Side-chain changes in a nanobody against a YCII-related protein

The nanobody covered a patch of helix, strand and loop on a YCII-related domain-containing protein from Micrococcaceae. Charged side chains lay on this surface beside small or nonpolar residues and accessible backbone. All structures and effects on binding described here came from computation, and none was measured.

The target sequence, possibly one domain of the protein, was: MIYSLREGADRSAVMDVYPRHKAYYEEFRAAGGGLLALGPFQAPEPGLSSMGIFTSRGEAERFVAGDPFVLDGLAQPRLLEWNAVHLA

The starting nanobody was: QVQLQESGGGLVQAGESLRLSCAASGGTSSLYLMGWFRQAPGKEREFVASIFLSTGVSYAMDFVKGRFTISRDNSKNTLYLQMNSLKPEDTAVYYCAAAKEVVSPGKPEFWDYWGQGTQVTVSS

Predicted starting complex, target first:
Amino acid sequence: MIYSLREGADRSAVMDVYPRHKAYYEEFRAAGGGLLALGPFQAPEPGLSSMGIFTSRGEAERFVAGDPFVLDGLAQPRLLEWNAVHLA
Amino acid sequence: QVQLQESGGGLVQAGESLRLSCAASGGTSSLYLMGWFRQAPGKEREFVASIFLSTGVSYAMDFVKGRFTISRDNSKNTLYLQMNSLKPEDTAVYYCAAAKEVVSPGKPEFWDYWGQGTQVTVSS
Repeated sequence: MIYSLREGADRSAVMDVYPRHKAYYEEFRAAGGGLLALGPFQAPEPGLSSMGIFTSRGEAERFVAGDPFVLDGLAQPRLLEWNAVHLA
Repeated sequence: QVQLQESGGGLVQAGESLRLSCAASGGTSSLYLMGWFRQAPGKEREFVASIFLSTGVSYAMDFVKGRFTISRDNSKNTLYLQMNSLKPEDTAVYYCAAAKEVVSPGKPEFWDYWGQGTQVTVSS
């Protein structure tokens, strides 16, 4: 999952929604949701504001469907399947 | 071009149920997400529920959660909204919508295709 902030989404709007977003991903994970990692890029580029890693496309879909950042129209999600080698 | 046509609206009493249908045609293999919106008189169009067509993963807003269920048929060409325990506040024109990618569902302007709407009226 890649989030891009929409044009015109200002920092104060993001900071206002962030507590609901944080509560959301904590609840999603606590309920056994397949969220492995998420967070902003340290040096974000246009269209690449943050990323989340999920166990499946279905878990990513379930996450973005209820995420306050997506519902409020601040972030546009893109879902990409990744054939990763798990090295840990 | 994708076309969406709603049906199943009508007049019902509070506490009753309705099932809305949305028939999709014209290049529906490109569709990724479908959903329902509603618009009451004098109000803005409001997101109700969405479903991802390939996985069946769905979401419904809190104001209808537990009462409304979004689903689709096996062909993924028909979208349904089962509306139970209807209230006068549910009175609105209900719109079917579709998108070719995942979108911010609460923003009508991000959806690619729209139906003409079907009226649901719930009397007390």

Residues were numbered sequentially along each chain, without an antibody numbering scheme. In the starting model, the binder's Tyr32 in CDR1 hydrogen-bonded to target Arg57 and Glu61. In CDR2, Phe52, Thr55 and Val57 gathered around that glutamate, while Tyr59 lay against target Ala65, Gly66 and Leu71. CDR3 reached target residues including Arg6, Val70, Gln76 and Pro77. Each variant was made from the best design so far, called the baseline, and compared with it.

The S54D/V102F variant was predicted to bind better than the starting design. In CDR2, Ser54 had only grazed target Glu61, whereas Asp54 formed a salt bridge with target Arg57, despite lying near the like charge of Glu61. In CDR3, Phe102 kept the valine's backbone hydrogen bond to target Gln76 and its contact with Pro77, and the larger ring also reached nonpolar Val64 and Val70. Binder Pro105 eased off Val70. This variant became the baseline.

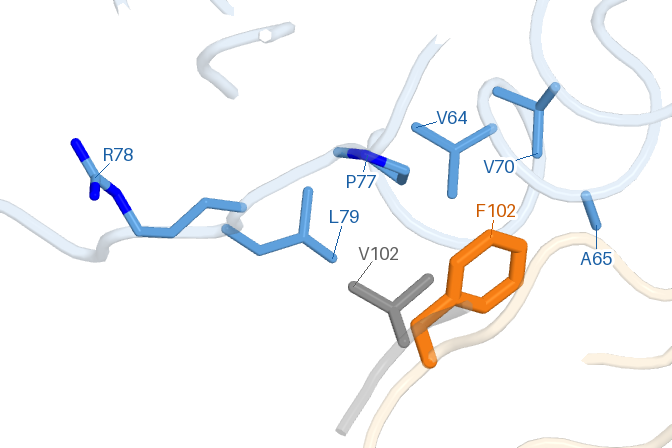
V102F is shown near target Val64, Val70 and Pro77, with the old side chain gray, the new one orange and target residues blue. Each close-up shows one of several predicted models, with close polar atoms joined by dashes; the discussion ignores those that don't recur across predictions.

Next came P105N/F110L in CDR3, which was modelled as the stronger binder. Pro105 had brushed target Val70 and Leu71, while Asn105 hydrogen-bonded to the backbone of target Ala65, something a proline side chain cannot do. Leu110 retained little of the phenylalanine's packing against target Arg6. The new bond may have outweighed the lost packing, though neither mutation was tested alone. Both were carried forward.

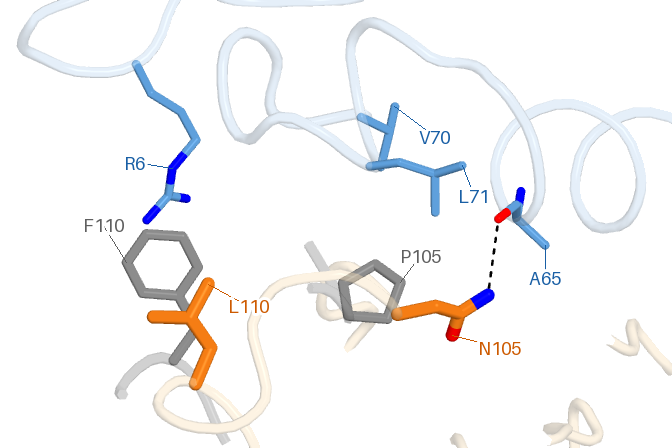
P105N/F110L is shown with target Arg6, Ala65, Val70 and Leu71.

The reversion F102V was expected to make binding far weaker. Valine touched target Pro77 and Leu79 and kept the backbone bond to Gln76, but gave up Val64, Ala65 and Val70. This single mutation showed that Phe102 mattered, probably because its ring covered nonpolar surface beyond a valine's reach. Phe102 stayed.

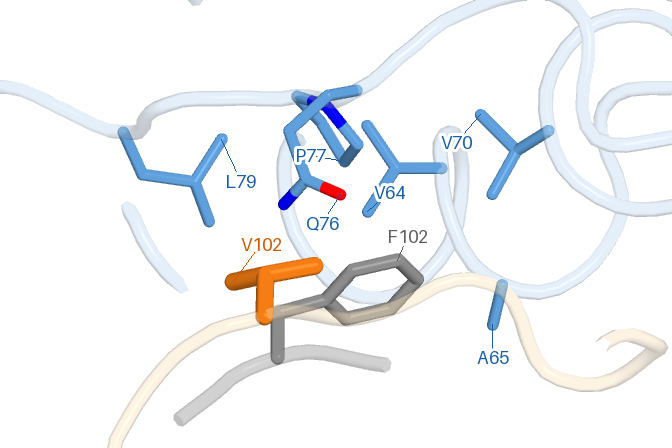
F102V is shown with target Val64, Ala65, Val70, Pro77 and Leu79.

Y32W in CDR1 amounted to a large downgrade in predicted binding. Tyr32 had hydrogen-bonded to target Arg57 and Glu61, but tryptophan hardly reached either, and the binder shifted on the target. A tyrosine hydroxyl can both donate and accept hydrogen bonds, which likely suited this charged pair better than the bulkier indole. The mutation was dropped.

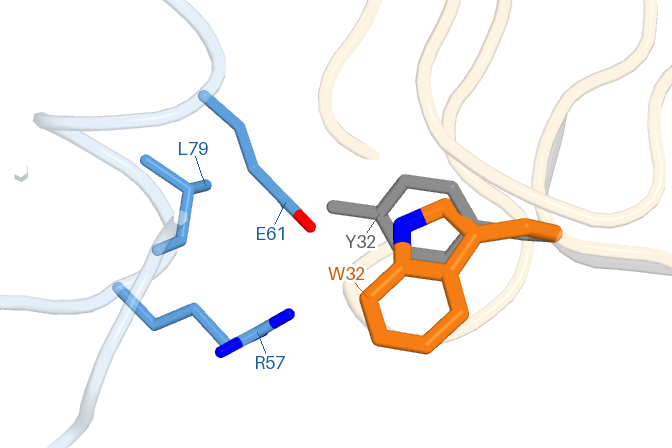
Y32W is shown with target Arg57, Glu61 and Leu79.

The CDR2 variant F52R/Y59F was computed to be a far worse binder than the baseline. Phe52 had rested on target Glu61 and Ala65, and Tyr59 on Ala65 and Gly66. The variant could not be placed reliably, so no new contacts were available to explain the effects of adding a charge and removing a hydroxyl. The baseline stood.

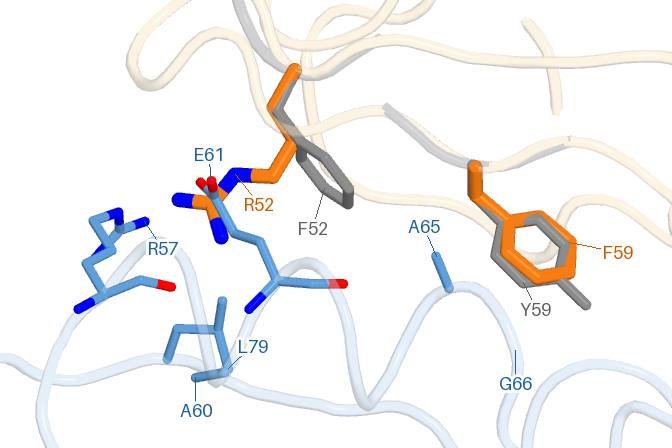
F52R/Y59F is laid onto the baseline pose near target Glu61, Ala65 and Gly66.

Built from the same baseline, T55Y/G106S was predicted to be much the weaker binder. Thr55 had fitted against target Gly58 and hydrogen-bonded to Glu61, while Gly106 in CDR3 had skimmed target Leu71. No dependable binding geometry emerged. Tyrosine may have been too large for the threonine's place, or the loop may have needed glycine's flexibility. Neither mutation was kept.

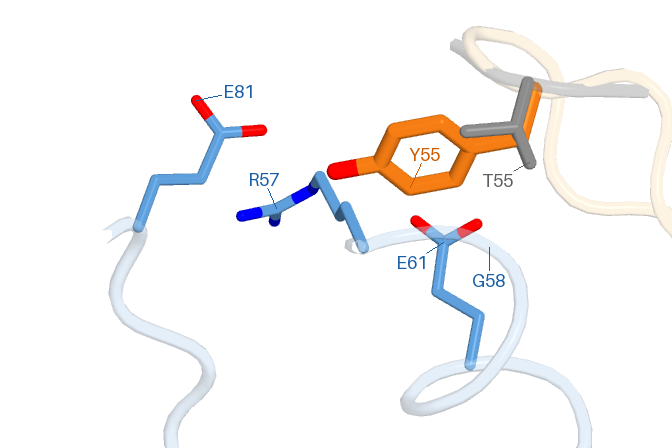
T55Y is laid onto the baseline pose near target Arg57, Gly58 and Glu61.

Adding F52A/T55L was expected to weaken binding greatly. Alanine removed the ring that had covered target Glu61 and Ala65, and leucine lacked the threonine hydroxyl for bonding to Glu61. Either loss could have mattered, but the modelled complex was too uncertain to say. The pair was set aside.

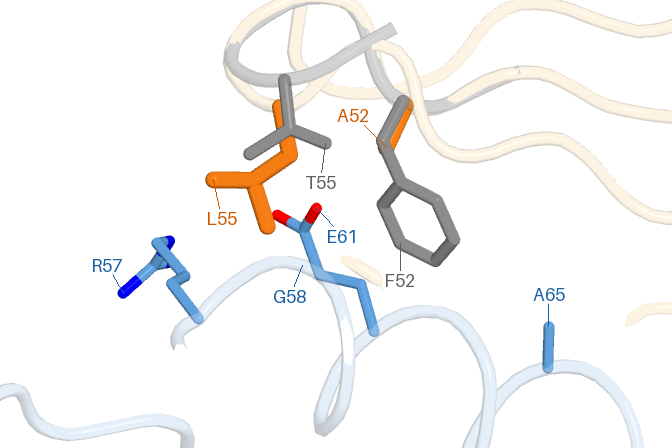
F52A/T55L is overlaid on the baseline pose beside target Gly58, Glu61 and Ala65.

V57E/K107H came out as a steep downgrade in computed binding. Val57 in CDR2 had lain against target Gly58 and Arg62, and Lys107 in CDR3 had lightly touched target Leu71, Asp72 and Gly73. The variant had no trustworthy placement. Repulsion between Glu57 and target Glu61 was one possible cause, although the pairing left this open. The baseline was unchanged.

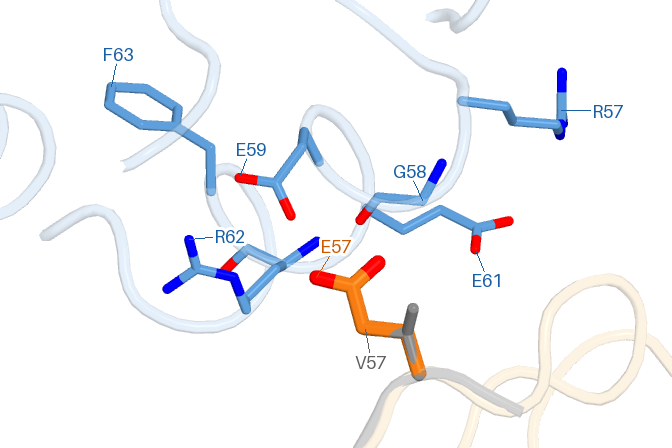
V57E is overlaid on the baseline pose beside target Gly58, Glu59, Glu61 and Arg62.

The V57S/G106Y variant was predicted to bind far worse than the baseline. Ser57 hydrogen-bonded to the backbone of target Gly58 but lost the valine's packing against Arg62, and Tyr106 settled against target Leu71. These contacts did not readily explain so large a fall, though losing glycine may have strained CDR3. Both mutations were discarded.

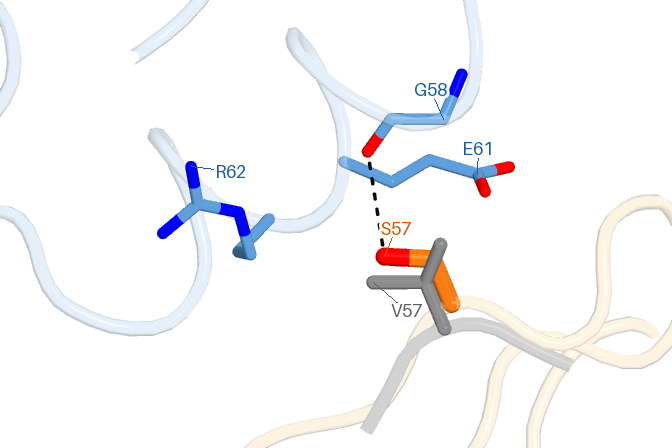
V57S is shown with target Gly58, Glu61 and Arg62.

F52H, made on its own, gave a much weaker binder in the model. Histidine offered a smaller, more polar ring where phenylalanine had met target Glu61 and Ala65, and no reliable complex resulted. The site seemed to favor a nonpolar face against the alanine methyl and the glutamate's carbon chain. Phe52 was retained.

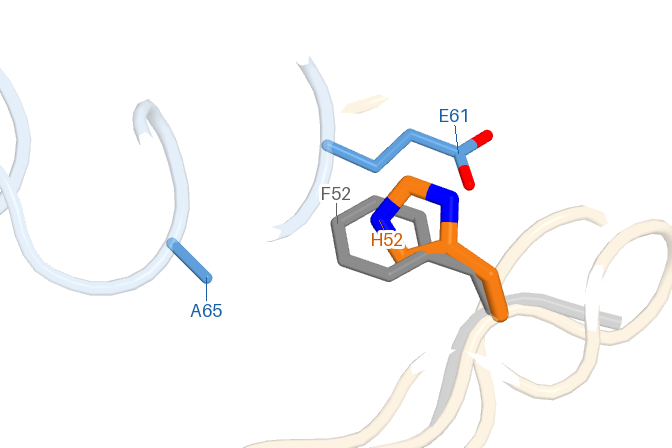
F52H is laid onto the baseline pose beside target Glu61 and Ala65.

The reversion D54S was expected to loosen binding sharply. The salt bridge to target Arg57 disappeared, leaving serine in only faint contact with target Glu61. This isolated the value of Asp54 and suggested that attraction to the arginine outweighed repulsion from the glutamate. Asp54 stayed.

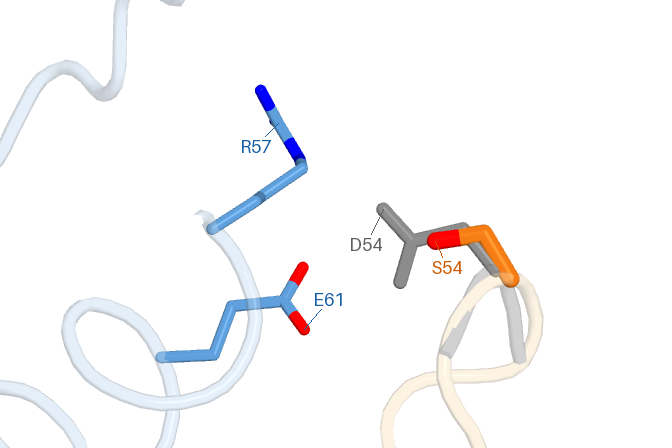
D54S is shown with target Arg57 and Glu61.

V103L in CDR3 was an upgrade to predicted binding. Val103 had made no consistent contact with the target, whereas leucine, a carbon longer, lay against target Gln76. Binder Lys107 also came to rest on target Asp72. The extra reach plausibly helped the loop fit along the strand, and Leu103 joined the baseline.

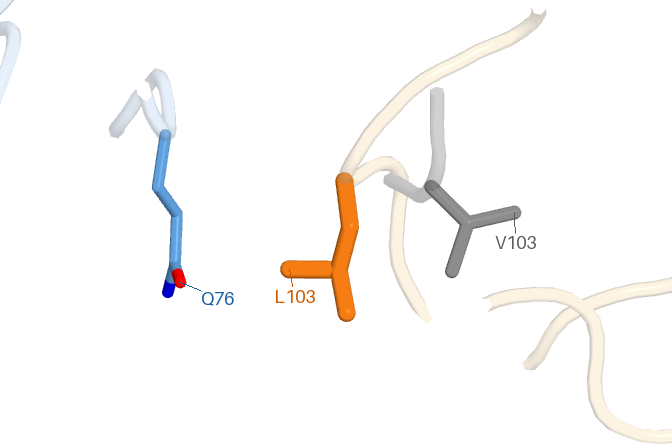
V103L is shown with target Gln76.

The F52Y variant was modelled as a far worse binder than this new baseline. Only a hydroxyl was added to the ring that had contacted target Glu61 and Ala65, yet the binder's position became uncertain. As with histidine, added polarity may have been unwelcome, or there may have been no room. Phe52 remained.

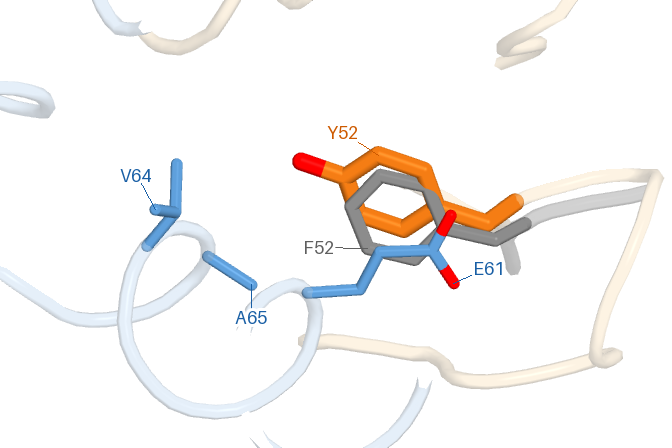
F52Y is shown with target Glu61, Val64 and Ala65.

F102N/L103N produced a much weaker predicted binder. Asn102 held none of the ring's contacts with target Val64, Ala65, Val70 and Pro77, and Asn103 touched Pro77 in place of Gln76. Binder Ser104 also lost its hold on target Val70. Small polar amides probably covered this nonpolar patch poorly, and packing gained elsewhere did not compensate. The pair was dropped.

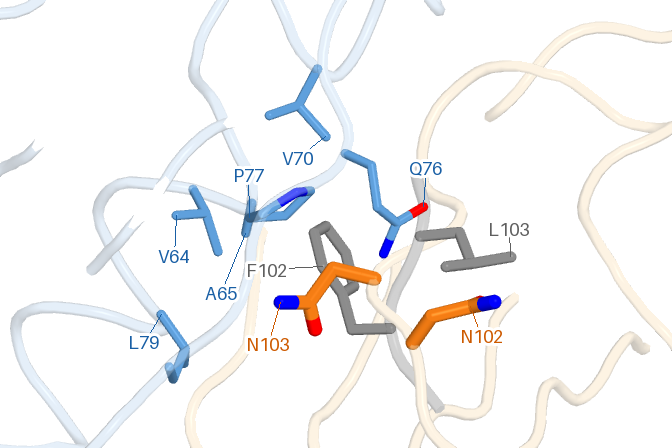
F102N/L103N is shown with target Val64, Val70, Gln76 and Pro77.

Introducing Y59R was expected to make binding far weaker. Tyr59 had lain over target Ala65 and Gly66, small residues that let a flat ring approach closely. A flexible, charged arginine presumably suited them less well, though no credible arrangement was found to confirm this. Tyr59 was kept.

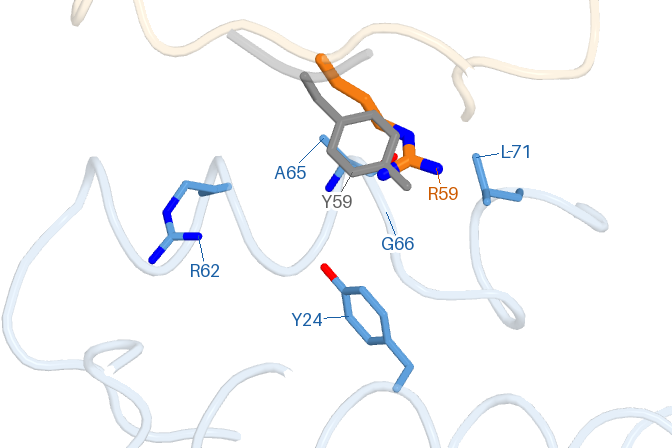
Y59R is shown with target Arg62, Ala65, Gly66 and Leu71.

Y59I/F102I was a large downgrade in modelled binding. It removed the rings that had covered target Ala65 and Gly66 and the neighboring Val64, Val70 and Pro77, and the new contacts could not be established. Nonpolar character alone was apparently insufficient at one or both positions. The baseline stood.

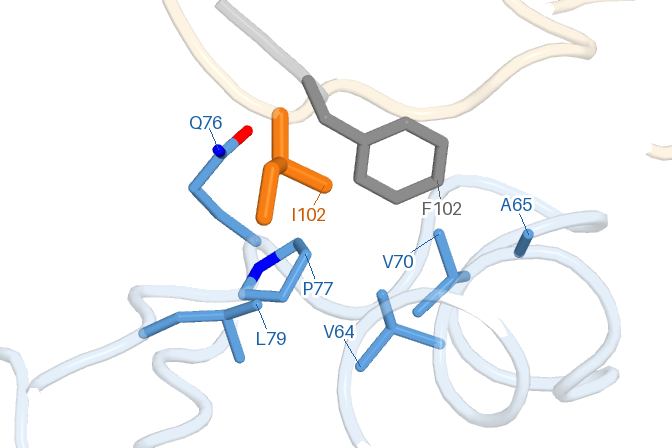
F102I is shown with target Val64, Ala65, Val70 and Pro77.

The L33I variant was predicted to be a better binder than the baseline. Neither side chain at this CDR1 position made steady contact with the target, so contacts did not explain the gain. An indirect effect on neighboring binder Tyr32 was conceivable. Ile33 was carried forward.

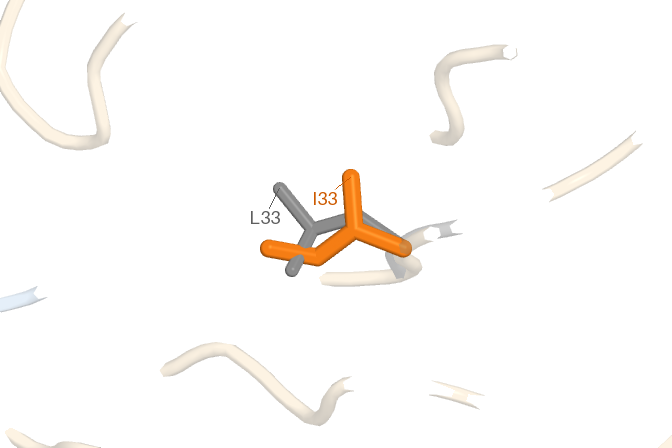
L33I is shown with no target residue close enough to draw.

F52T/N105S, built on that baseline, was computed to bind far more weakly. Threonine replaced the ring over target Glu61 and Ala65, and serine shortened the side chain that had bonded to the Ala65 backbone. With no convincing pose, the effects could not be separated, although the other variants at position 52 made losing that ring a likely contributor. Neither mutation was adopted.

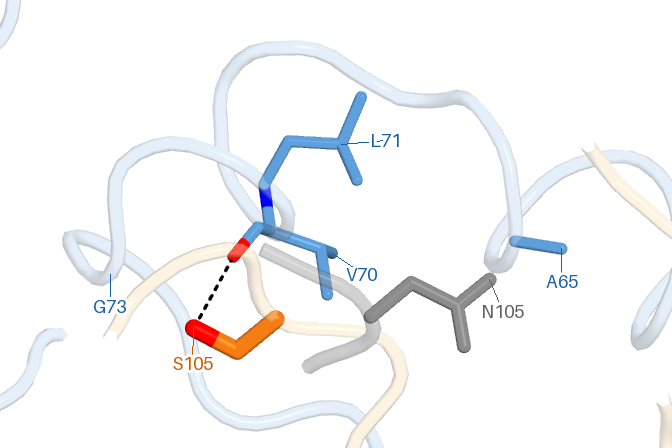
N105S is shown with target Ala65, Val70, Leu71 and Gly73.

The best design overall carried L33I/S54D/V102F/V103L/P105N/F110L and was predicted to bind far better than the start, with a confidently modelled interface.

Its sequence was: QVQLQESGGGLVQAGESLRLSCAASGGTSSLYIMGWFRQAPGKEREFVASIFLDTGVSYAMDFVKGRFTISRDNSKNTLYLQMNSLKPEDTAVYYCAAAKEFLSNGKPELWDYWGQGTQVTVSS

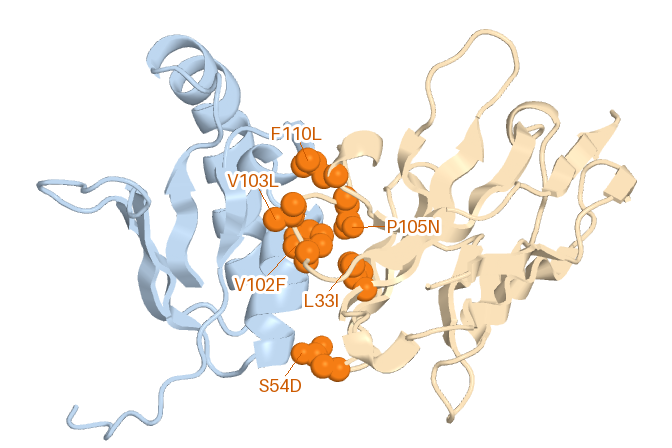
The final complex is shown with the target pale blue, the binder pale orange and side chains that differ from the start as orange spheres.

Around target Arg57 and Glu61, the predictions favored well-placed polar groups on the binder: the Tyr32 hydroxyl, the Asp54 carboxylate and probably the Thr55 hydroxyl, which was never changed alone. Across the adjoining, less polar surface they favored aromatic rings, with binder Phe52 and Tyr59 meeting target Ala65, and binder Phe102 spanning target Val64, Ala65, Val70 and Pro77. They also favored leucine at binder position 103 to reach target Gln76, and isoleucine at position 33 for reasons unknown. Binder Ser104 and Asn105 supplied hydrogen bonds to target backbone, although the gain with Asn105 was seen only alongside Leu110.

The predictions argued against shrinking those rings or making them more polar, removing the charge at position 54, and trading Tyr32 for tryptophan. Replacing binder Val57 or Gly106 also fared badly, though only in paired mutations. Phe52 looked especially exacting, since even histidine and tyrosine could not stand in for its plain nonpolar ring.